# Variants of an antibody Fv against papillomavirus E6

The starting design was a 225-residue antibody Fv, modelled against a patch of loops, helices and strands on protein E6 from Papillomaviridae. Every structure and outcome described here came from a model's prediction, not from an experiment.

Target sequence: MAEVCPVRLDDFCNYYCVSLFDLSLPCIFCKFICDLQDLASFHLKRLSIVWRSGNPFICCRKCVRLSALYEAENYCVCVVKASALEGLLHKSLQSITIRCLCCYQLLDLCEKLDCCVRDENFSLVRGTWRGPCRTCISK

Starting design: VH: EVTLKESGPALVKPTQTLTLTCTFSGFSLDTPGIIVGWIRQPPGKALEWLANILWNDLKYYNPSLKNRLTISKDTSKNQVVLTMTNMDPVDTATYYCARLHQNKFAVWGQGTMVTVSS VL: DIQMTQSPSSLSASVGDRVTITCLASEDIDNPLAWYQQKPGKAPKLLIYAASTLQSGVPSRFSGSGSGTDYTLTISSLQPEDFATYYCQQYDSQTLTFGGGTKVEIK

The two are predicted to dock like this:
Amino acid sequence: MAEVCPVRLDDFCNYYCVSLFDLSLPCIFCKFICDLQDLASFHLKRLSIVWRSGNPFICCRKCVRLSALYEAENYCVCVVKASALEGLLHKSLQSITIRCLCCYQLLDLCEKLDCCVRDENFSLVRGTWRGPCRTCISK
Amino acid sequence: EVTLKESGPALVKPTQTLTLTCTFSGFSLDTPGIIVGWIRQPPGKALEWLANILWNDLKYYNPSLKNRLTISKDTSKNQVVLTMTNMDPVDTATYYCARLHQNKFAVWGQGTMVTVSS
Amino acid sequence: DIQMTQSPSSLSASVGDRVTITCLASEDIDNPLAWYQQKPGKAPKLLIYAASTLQSGVPSRFSGSGSGTDYTLTISSLQPEDFATYYCQQYDSQTLTFGGGTKVEIK
């Protein structure tokens, strides 16, 4: 059952024997066909393909950014100091999934630790912790 | 090897309906993520995109021509069909079909010249 | 719809010359831009996509650059086989549009 509808972009390409360079998938939000940079960004951010009526959809970079900003504005349930998060969850920072508030990029351990050093906050937004990634923090 | 070939009438009278067929090989339009489209080029003029069809039967049309165009597919025959109504001499052009990769036209057919004249 | 204004409409150059062709988009397109070469009597051929990425099999004398609204195709050392018309195409929007073309004639 699961192998009929791959949710990872690389699994999709392998199952259908289609190169990422040849692949044309629409964005779930704007319905535009995603370009190669959109596909790469989607894969690197470890996002999942959404299947609607047997049709696969992904999300383009622009709509990912808009969705991340919208979610941060409308679905934030709490904000905690970055340095407090390990104690609150009883997990190491390395094991806690944190995504960027602005672009949804997965934060690496260095980015998480930098938030602690900079006295930044992590926000709980729709079940996922969010903070600034190095690209968005320099803005 | 991916190939595409256009077929249809070389001459059409004004007001008639043009039907063009793209026959392709080396891929199936049933495969998720595959797009075939049509482009035209009047003699000595620029390229103009007409329509695209996806494997899941989603269709995209040039808004300036939307009321005149219909695109369809027959995946069992490896064919895509374009129909354009109410032909006019200004529609005289070479018509190409192509396979698209992320909305850029990567593999083109050889084209077929269609002349609209009484 | 995003309109593409291409310049010059034609140019003449000698073999070995550096040739530059420009495309201006009516609004920011954030790099989904392609360049095509069309020789007389032939279908267009994709040269460059994503503004600057060479399609496989395209000679390295071709390069693309630009961002936002301003995009450029450069041929660093023009060859006799580069006699052709060149088109840009944006694919940032649902409606795909081409530039008017630039005819390159070799003196």

Numbering runs sequentially along each chain and follows no antibody scheme. The heavy chain made most of the interface. Its CDR-H1 lay against target Phe12, Tyr16, Ser24 and Ile33, while CDR-H2 reached target Leu25, Lys31, Ile33, Asn55 and Pro56. CDR-H3 hydrogen-bonded along the target stretch from Leu20 to Ser24. The light chain's CDR-L3 met target Phe32, Asp35 and Lys62.

Each design below added one mutation to the incumbent, meaning the best design so far, and was compared with it.

## 1. Heavy W55V

Heavy Trp55, in CDR-H2, rested against target Leu25 and Pro56. With valine there, the design was superior by the score and became the incumbent.

Valine contacted target Asn55 instead. Heavy Pro32 picked up target Pro56 and heavy Leu54 reached target Pro26, while light Asp92 lost its salt bridge to target Lys62. Removing the bulky indole may have let the neighbouring loops settle more comfortably.

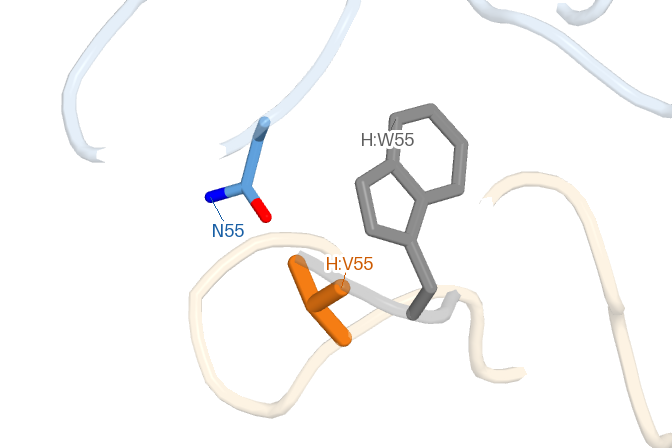
Heavy W55V beside target Asn55, with the old binder laid onto the new pose, the old side chain in gray, the new one in orange and the target in blue. Each close-up shows one of several predicted models, with close polar atoms joined by dashes; the text follows the consensus of the predictions, so the two can differ.

## 2. Heavy P32T

Threonine replaced heavy Pro32, a CDR-H1 residue nestled among target Phe12, Tyr16 and Pro56. The modelled interaction got far weaker, and the mutation was dropped.

The model could not place this variant reliably. Proline offers a compact nonpolar ring to aromatic neighbours and also restrains the backbone, and threonine probably supplied neither benefit.

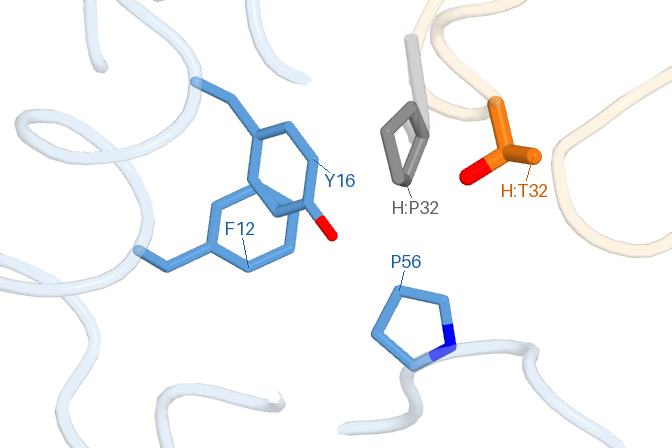
Heavy P32T laid onto the earlier pose, with target Phe12, Tyr16 and Pro56.

## 3. Heavy H101N

In CDR-H3, heavy His101 lay against target Asp22 and hydrogen-bonded to it. Changing it to asparagine was predicted to be harmless but no real help, so histidine stayed.

Asparagine kept both interactions, and heavy Arg99 gained a salt bridge to the same aspartate. Either side chain can donate a hydrogen bond to a carboxylate, which may explain the tie.

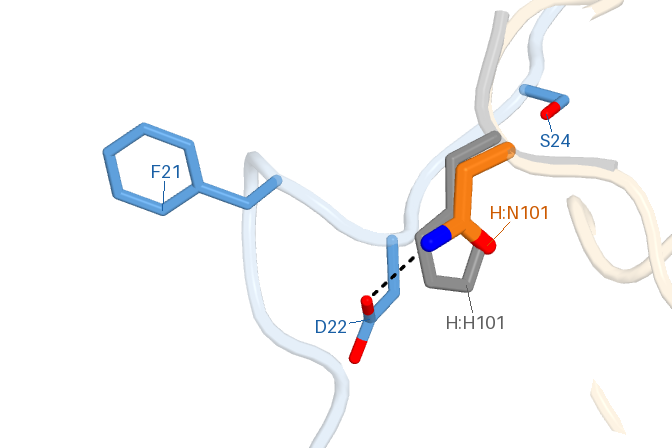
Heavy H101N with target Phe21, Asp22 and Ser24.

## 4. Heavy N103V

Heavy Asn103, further along CDR-H3, leaned on target Ile33. Valine in its place was predicted to diminish binding sharply and was not kept.

No dependable binding pose emerged. A hydrophobic residue might seem a natural partner for isoleucine, but asparagine accepts backbone shapes that valine resists, so its real job may have been shaping the loop.

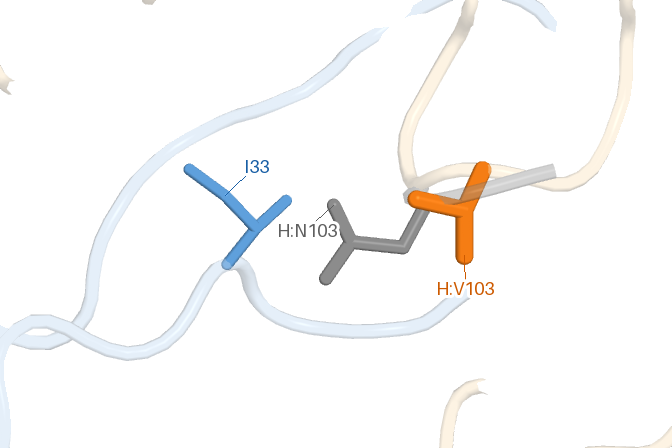
Heavy N103V superimposed on the earlier pose, next to target Ile33.

## 5. Light S93L

This design put leucine at light Ser93, a CDR-L3 residue that only grazed target Phe32. It was far inferior by the score, and the incumbent stood.

The model found no convincing arrangement for the complex. Serine's faint contact does not explain so large an effect, though there may have been little room for a bigger side chain.

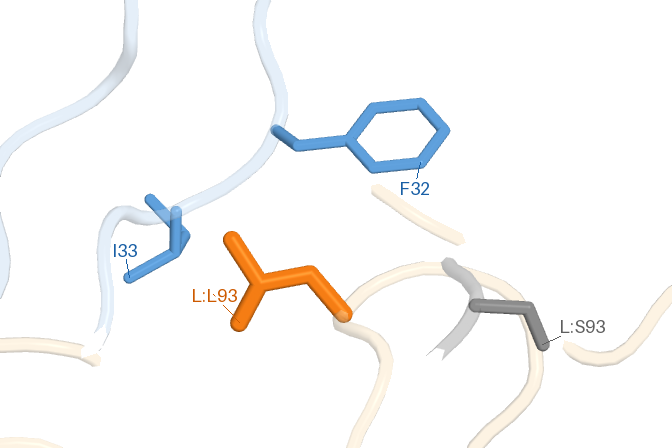
Light S93L laid onto the earlier pose, near target Phe32 and Ile33.

## 6. Heavy L54I

Heavy Leu54 in CDR-H2, which touched target Pro26, was swapped for its isomer isoleucine. The modelled interaction got weaker, so leucine was retained.

Isoleucine contacted target Pro26 and Ile33, but heavy Tyr60 lost its own contact with that Ile33. Heavy Gln102 also lost a hydrogen bond to the target Phe21 backbone and its packing against target Leu23. Branching closer to the backbone may have nudged the wider interface out of register.

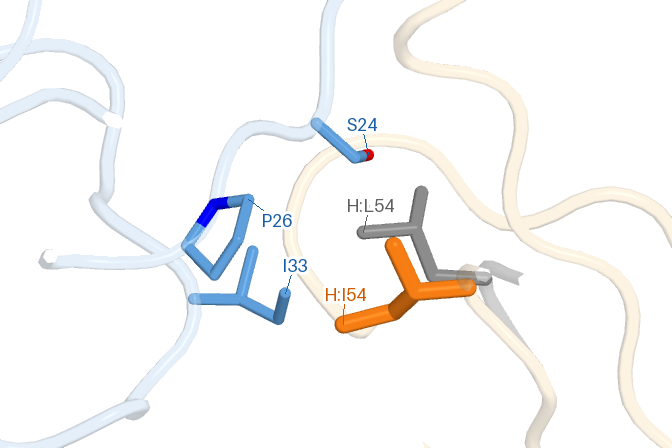
Heavy L54I with target Ser24, Pro26 and Ile33.

## 7. Heavy P32F

Here phenylalanine took the place of heavy Pro32 against target Phe12, Tyr16 and Pro56. The mutation was predicted to be very harmful and was discarded.

The variant had no trustworthy pose. Taken with threonine, this suggests that the site depended on proline's shape or stiffness, which hydrophobicity alone could not replace.

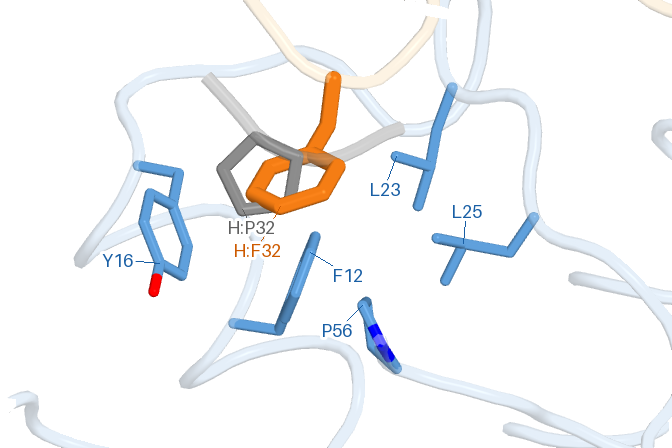
Heavy P32F among target Phe12, Tyr16, Leu23, Leu25 and Pro56.

## 8. Heavy V55F

Heavy Val55, in contact with target Asn55, was changed to phenylalanine. By the score the two designs were about level, and valine remained.

Phenylalanine touched target Leu25 and Pro56, as tryptophan had. Heavy Leu54 gained target Ile33 and the salt bridge from light Asp92 to target Lys62 returned, but heavy Pro32 lost target Pro56 and heavy Ile35 lost target Ile33. These trades apparently cancelled. Since an aromatic ring was tolerated, tryptophan's drawback may have been its extra size.

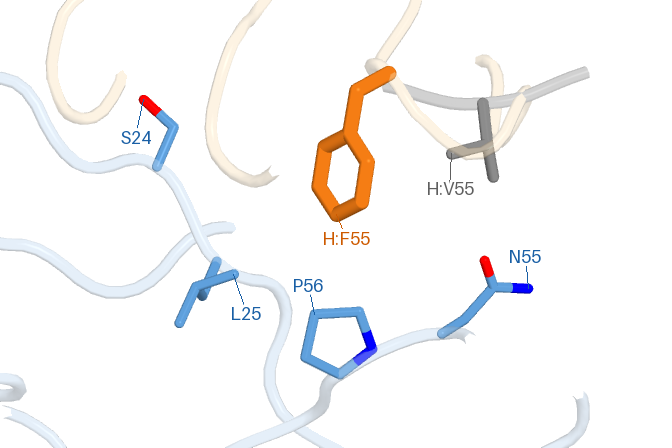
Heavy V55F with target Ser24, Leu25, Asn55 and Pro56.

## 9. Heavy I35Y

Heavy Ile35, in CDR-H1, sat against target Ser24 and Ile33. Tyrosine there made the Fv much less likely to bind, by the model, and was not adopted.

Its placement on the target became uncertain. A long, rigid phenol was probably too much for the space that isoleucine had filled.

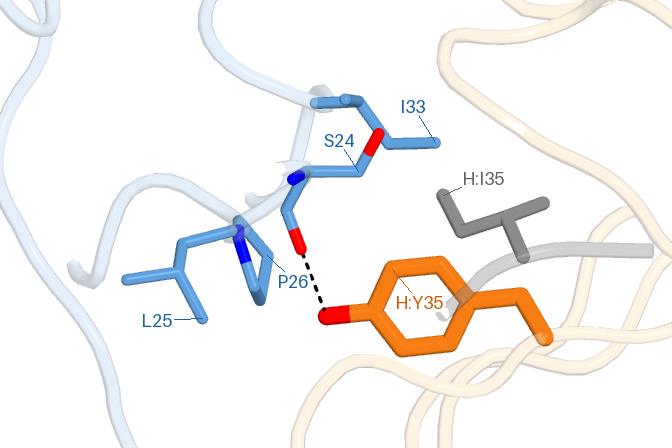
Heavy I35Y with target Ser24, Leu25, Pro26 and Ile33.

## 10. Heavy P32H

Histidine was tried at heavy Pro32, facing target Phe12, Tyr16 and Pro56. By the score this design was far inferior, and proline stayed.

The model settled on no clear pose. A small polar side chain, a hydrophobic ring and a polar ring had now fared alike, strengthening the inference that proline's own geometry mattered.

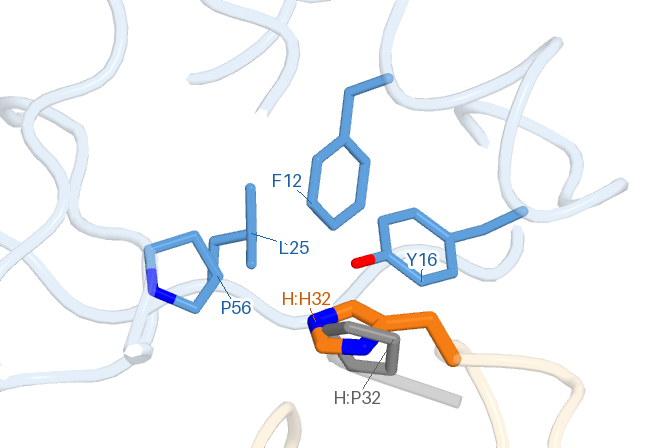
Heavy P32H with target Phe12, Tyr16, Leu25 and Pro56.

## 11. Heavy N103E

Heavy Asn103, the CDR-H3 neighbour of target Ile33, became glutamate. This was predicted to diminish binding greatly, leaving the incumbent in place.

There was no reliable complex to inspect. A negative charge near target Asp35 could have been unfavourable, but neutral valine fared badly too, so losing asparagine's particular fit is the simpler inference.

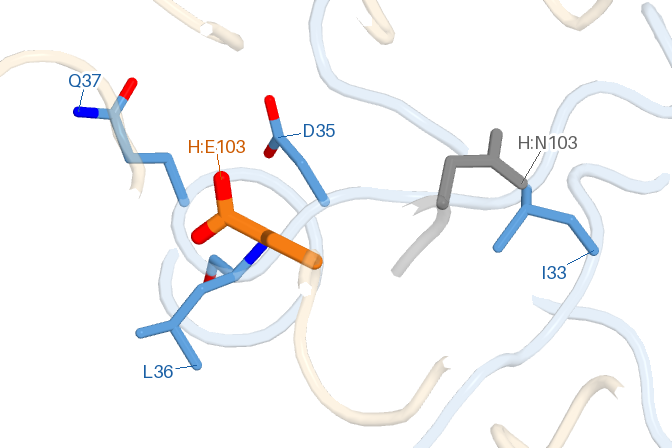
Heavy N103E overlaid on the earlier pose, with target Ile33, Asp35, Leu36 and Gln37.

## 12. Light S93F

Phenylalanine replaced light Ser93, which made only glancing contact with target Phe32. The modelled interaction became much weaker, and serine was kept.

No credible pose appeared, and hence no evidence of stacking between the rings. Both leucine and phenylalanine add bulk and remove a hydroxyl, and either change could have disturbed CDR-L3.

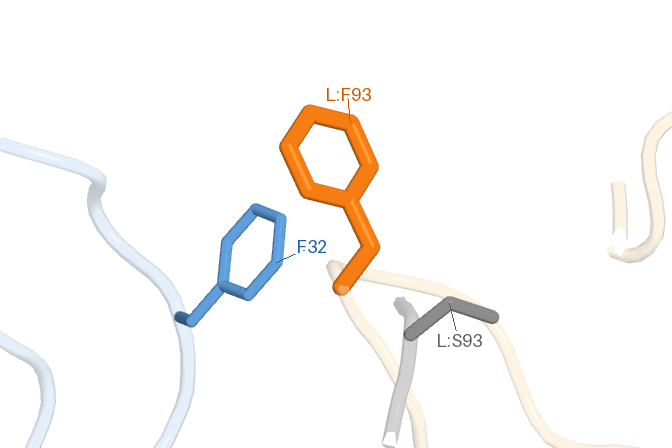
Light S93F laid onto the earlier pose, beside target Phe32.

## 13. Heavy Q102L

Heavy Gln102 in CDR-H3 hydrogen-bonded to the backbone of target Leu20, Phe21 and Leu23, while its own backbone bonded to target Ser24. It also nestled against target Leu23, Cys34, Asp35, Leu36 and Leu39. Substituting leucine was predicted to be severely harmful, and the incumbent held.

The model could no longer position the Fv with confidence. Leucine might suit the hydrophobic surroundings, but it lacks the amide that probably anchored this loop to the target backbone.

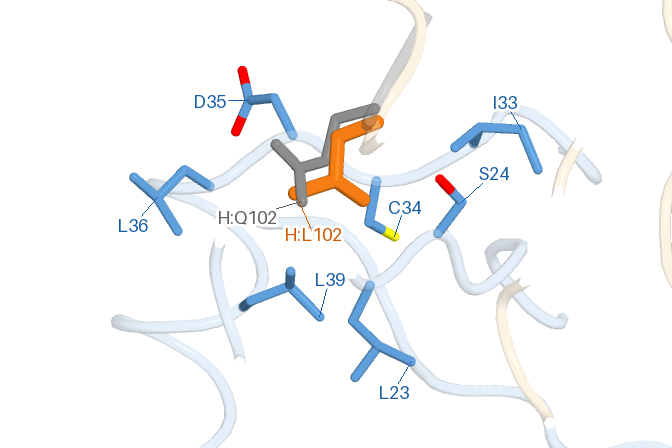
Heavy Q102L superimposed on the earlier pose, with target Leu23, Ser24, Ile33 through Leu36, and Leu39.

## 14. Heavy L58G

Heavy Leu58, a CDR-H2 residue resting on target Pro26, was cut back to glycine. By the model the result was less likely to bind, so it was set aside.

Glycine made no consistent contact with the target, and heavy Tyr60 came away from target Ile33. Lost nonpolar surface and a floppier loop could both have contributed.

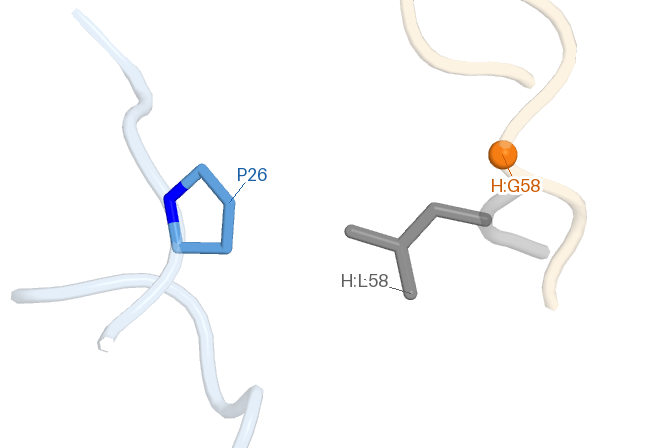
Heavy L58G next to target Pro26.

## 15. Heavy I35M

Methionine was tried at heavy Ile35, which touched target Ser24 and Ile33. The mutation was predicted to boost binding, and it joined heavy W55V in a new incumbent.

Methionine kept the same partners, and heavy Thr31 gained contact with target Tyr16. Its flexible, unbranched chain may have fitted this space better than branched isoleucine or bulky tyrosine.

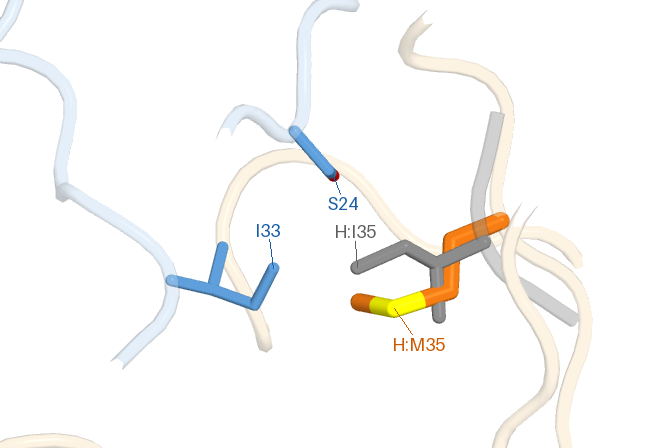
Heavy I35M with target Ser24 and Ile33.

## 16. Heavy K104Y

Heavy Lys104 in CDR-H3 had no lasting contact with the target. With tyrosine there, the modelled interaction got stronger, and this design became the incumbent.

The tyrosine merely brushed target Phe21. Nearby, heavy Gln102 gained a backbone-to-backbone hydrogen bond with target Leu23, while giving up its packing on that residue and its bond to the target Leu20 backbone. The benefit may therefore have been indirect, through a change in how CDR-H3 sat.

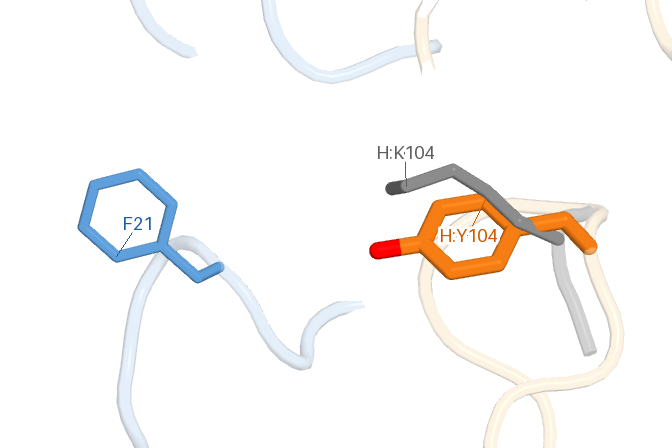
Heavy K104Y beside target Phe21.

## 17. Light P32Y

Light Pro32, in CDR-L1, just reached target Asp35. Replacing it with tyrosine gave a design that was inferior by the score and was not carried forward.

Tyrosine lay against target Asp35 and hydrogen-bonded to both it and target Arg61, so the contacts do not explain the decline. Losing proline's restraint on the loop may have cost more than the new bonds returned.

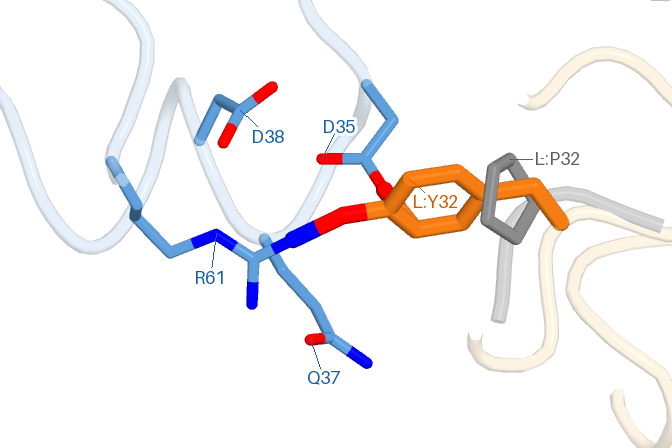
Light P32Y with target Asp35, Gln37, Asp38 and Arg61.

## The final design

Design 16 was the best overall, carrying heavy W55V, I35M and K104Y. It was far superior to the start by the score, although its interface was predicted with only moderate confidence.

Final design: VH: EVTLKESGPALVKPTQTLTLTCTFSGFSLDTPGIMVGWIRQPPGKALEWLANILVNDLKYYNPSLKNRLTISKDTSKNQVVLTMTNMDPVDTATYYCARLHQNYFAVWGQGTMVTVSS VL: DIQMTQSPSSLSASVGDRVTITCLASEDIDNPLAWYQQKPGKAPKLLIYAASTLQSGVPSRFSGSGSGTDYTLTISSLQPEDFATYYCQQYDSQTLTFGGGTKVEIK

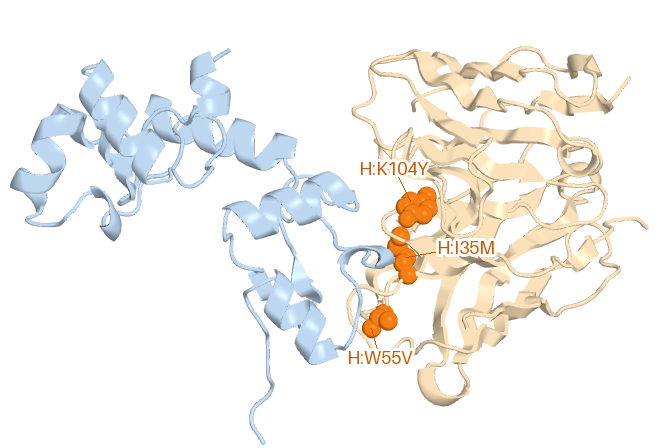
The whole final complex, with the target in pale blue, the binder in pale orange and the side chains of heavy Met35, Val55 and Tyr104 as orange spheres.

## What this target wants from a binder

The predictions favoured an interface led by the heavy chain. Its apparent anchors were heavy Pro32, whose ring sat among target Phe12, Tyr16, Trp51 and Pro56, and heavy Gln102, whose amide bonded to the backbone of target Phe21 and Leu23. Heavy Met35, Tyr60 and Asn103 gathered around target Ile33. The light chain added contacts that no mutation tested directly, including Asp30 with target Arg61 and Gln94 with target Phe32.

On the heavy chain, the model preferred flexible, nonpolar methionine at 35, leucine at 54 and 58, valine or phenylalanine over tryptophan at 55, and tyrosine over lysine at 104. At heavy 101, either histidine or asparagine served as a polar partner for target Asp22.

The predictions argued most strongly against the replacements tried at heavy Pro32, Gln102 and Asn103, tyrosine at heavy 35, and large hydrophobic residues at light Ser93. They also favoured keeping light Pro32. Added bulk or extra contacts alone did not ensure better predicted binding, and the favoured mutations all left the apparent anchors in place while adjusting the fit around them.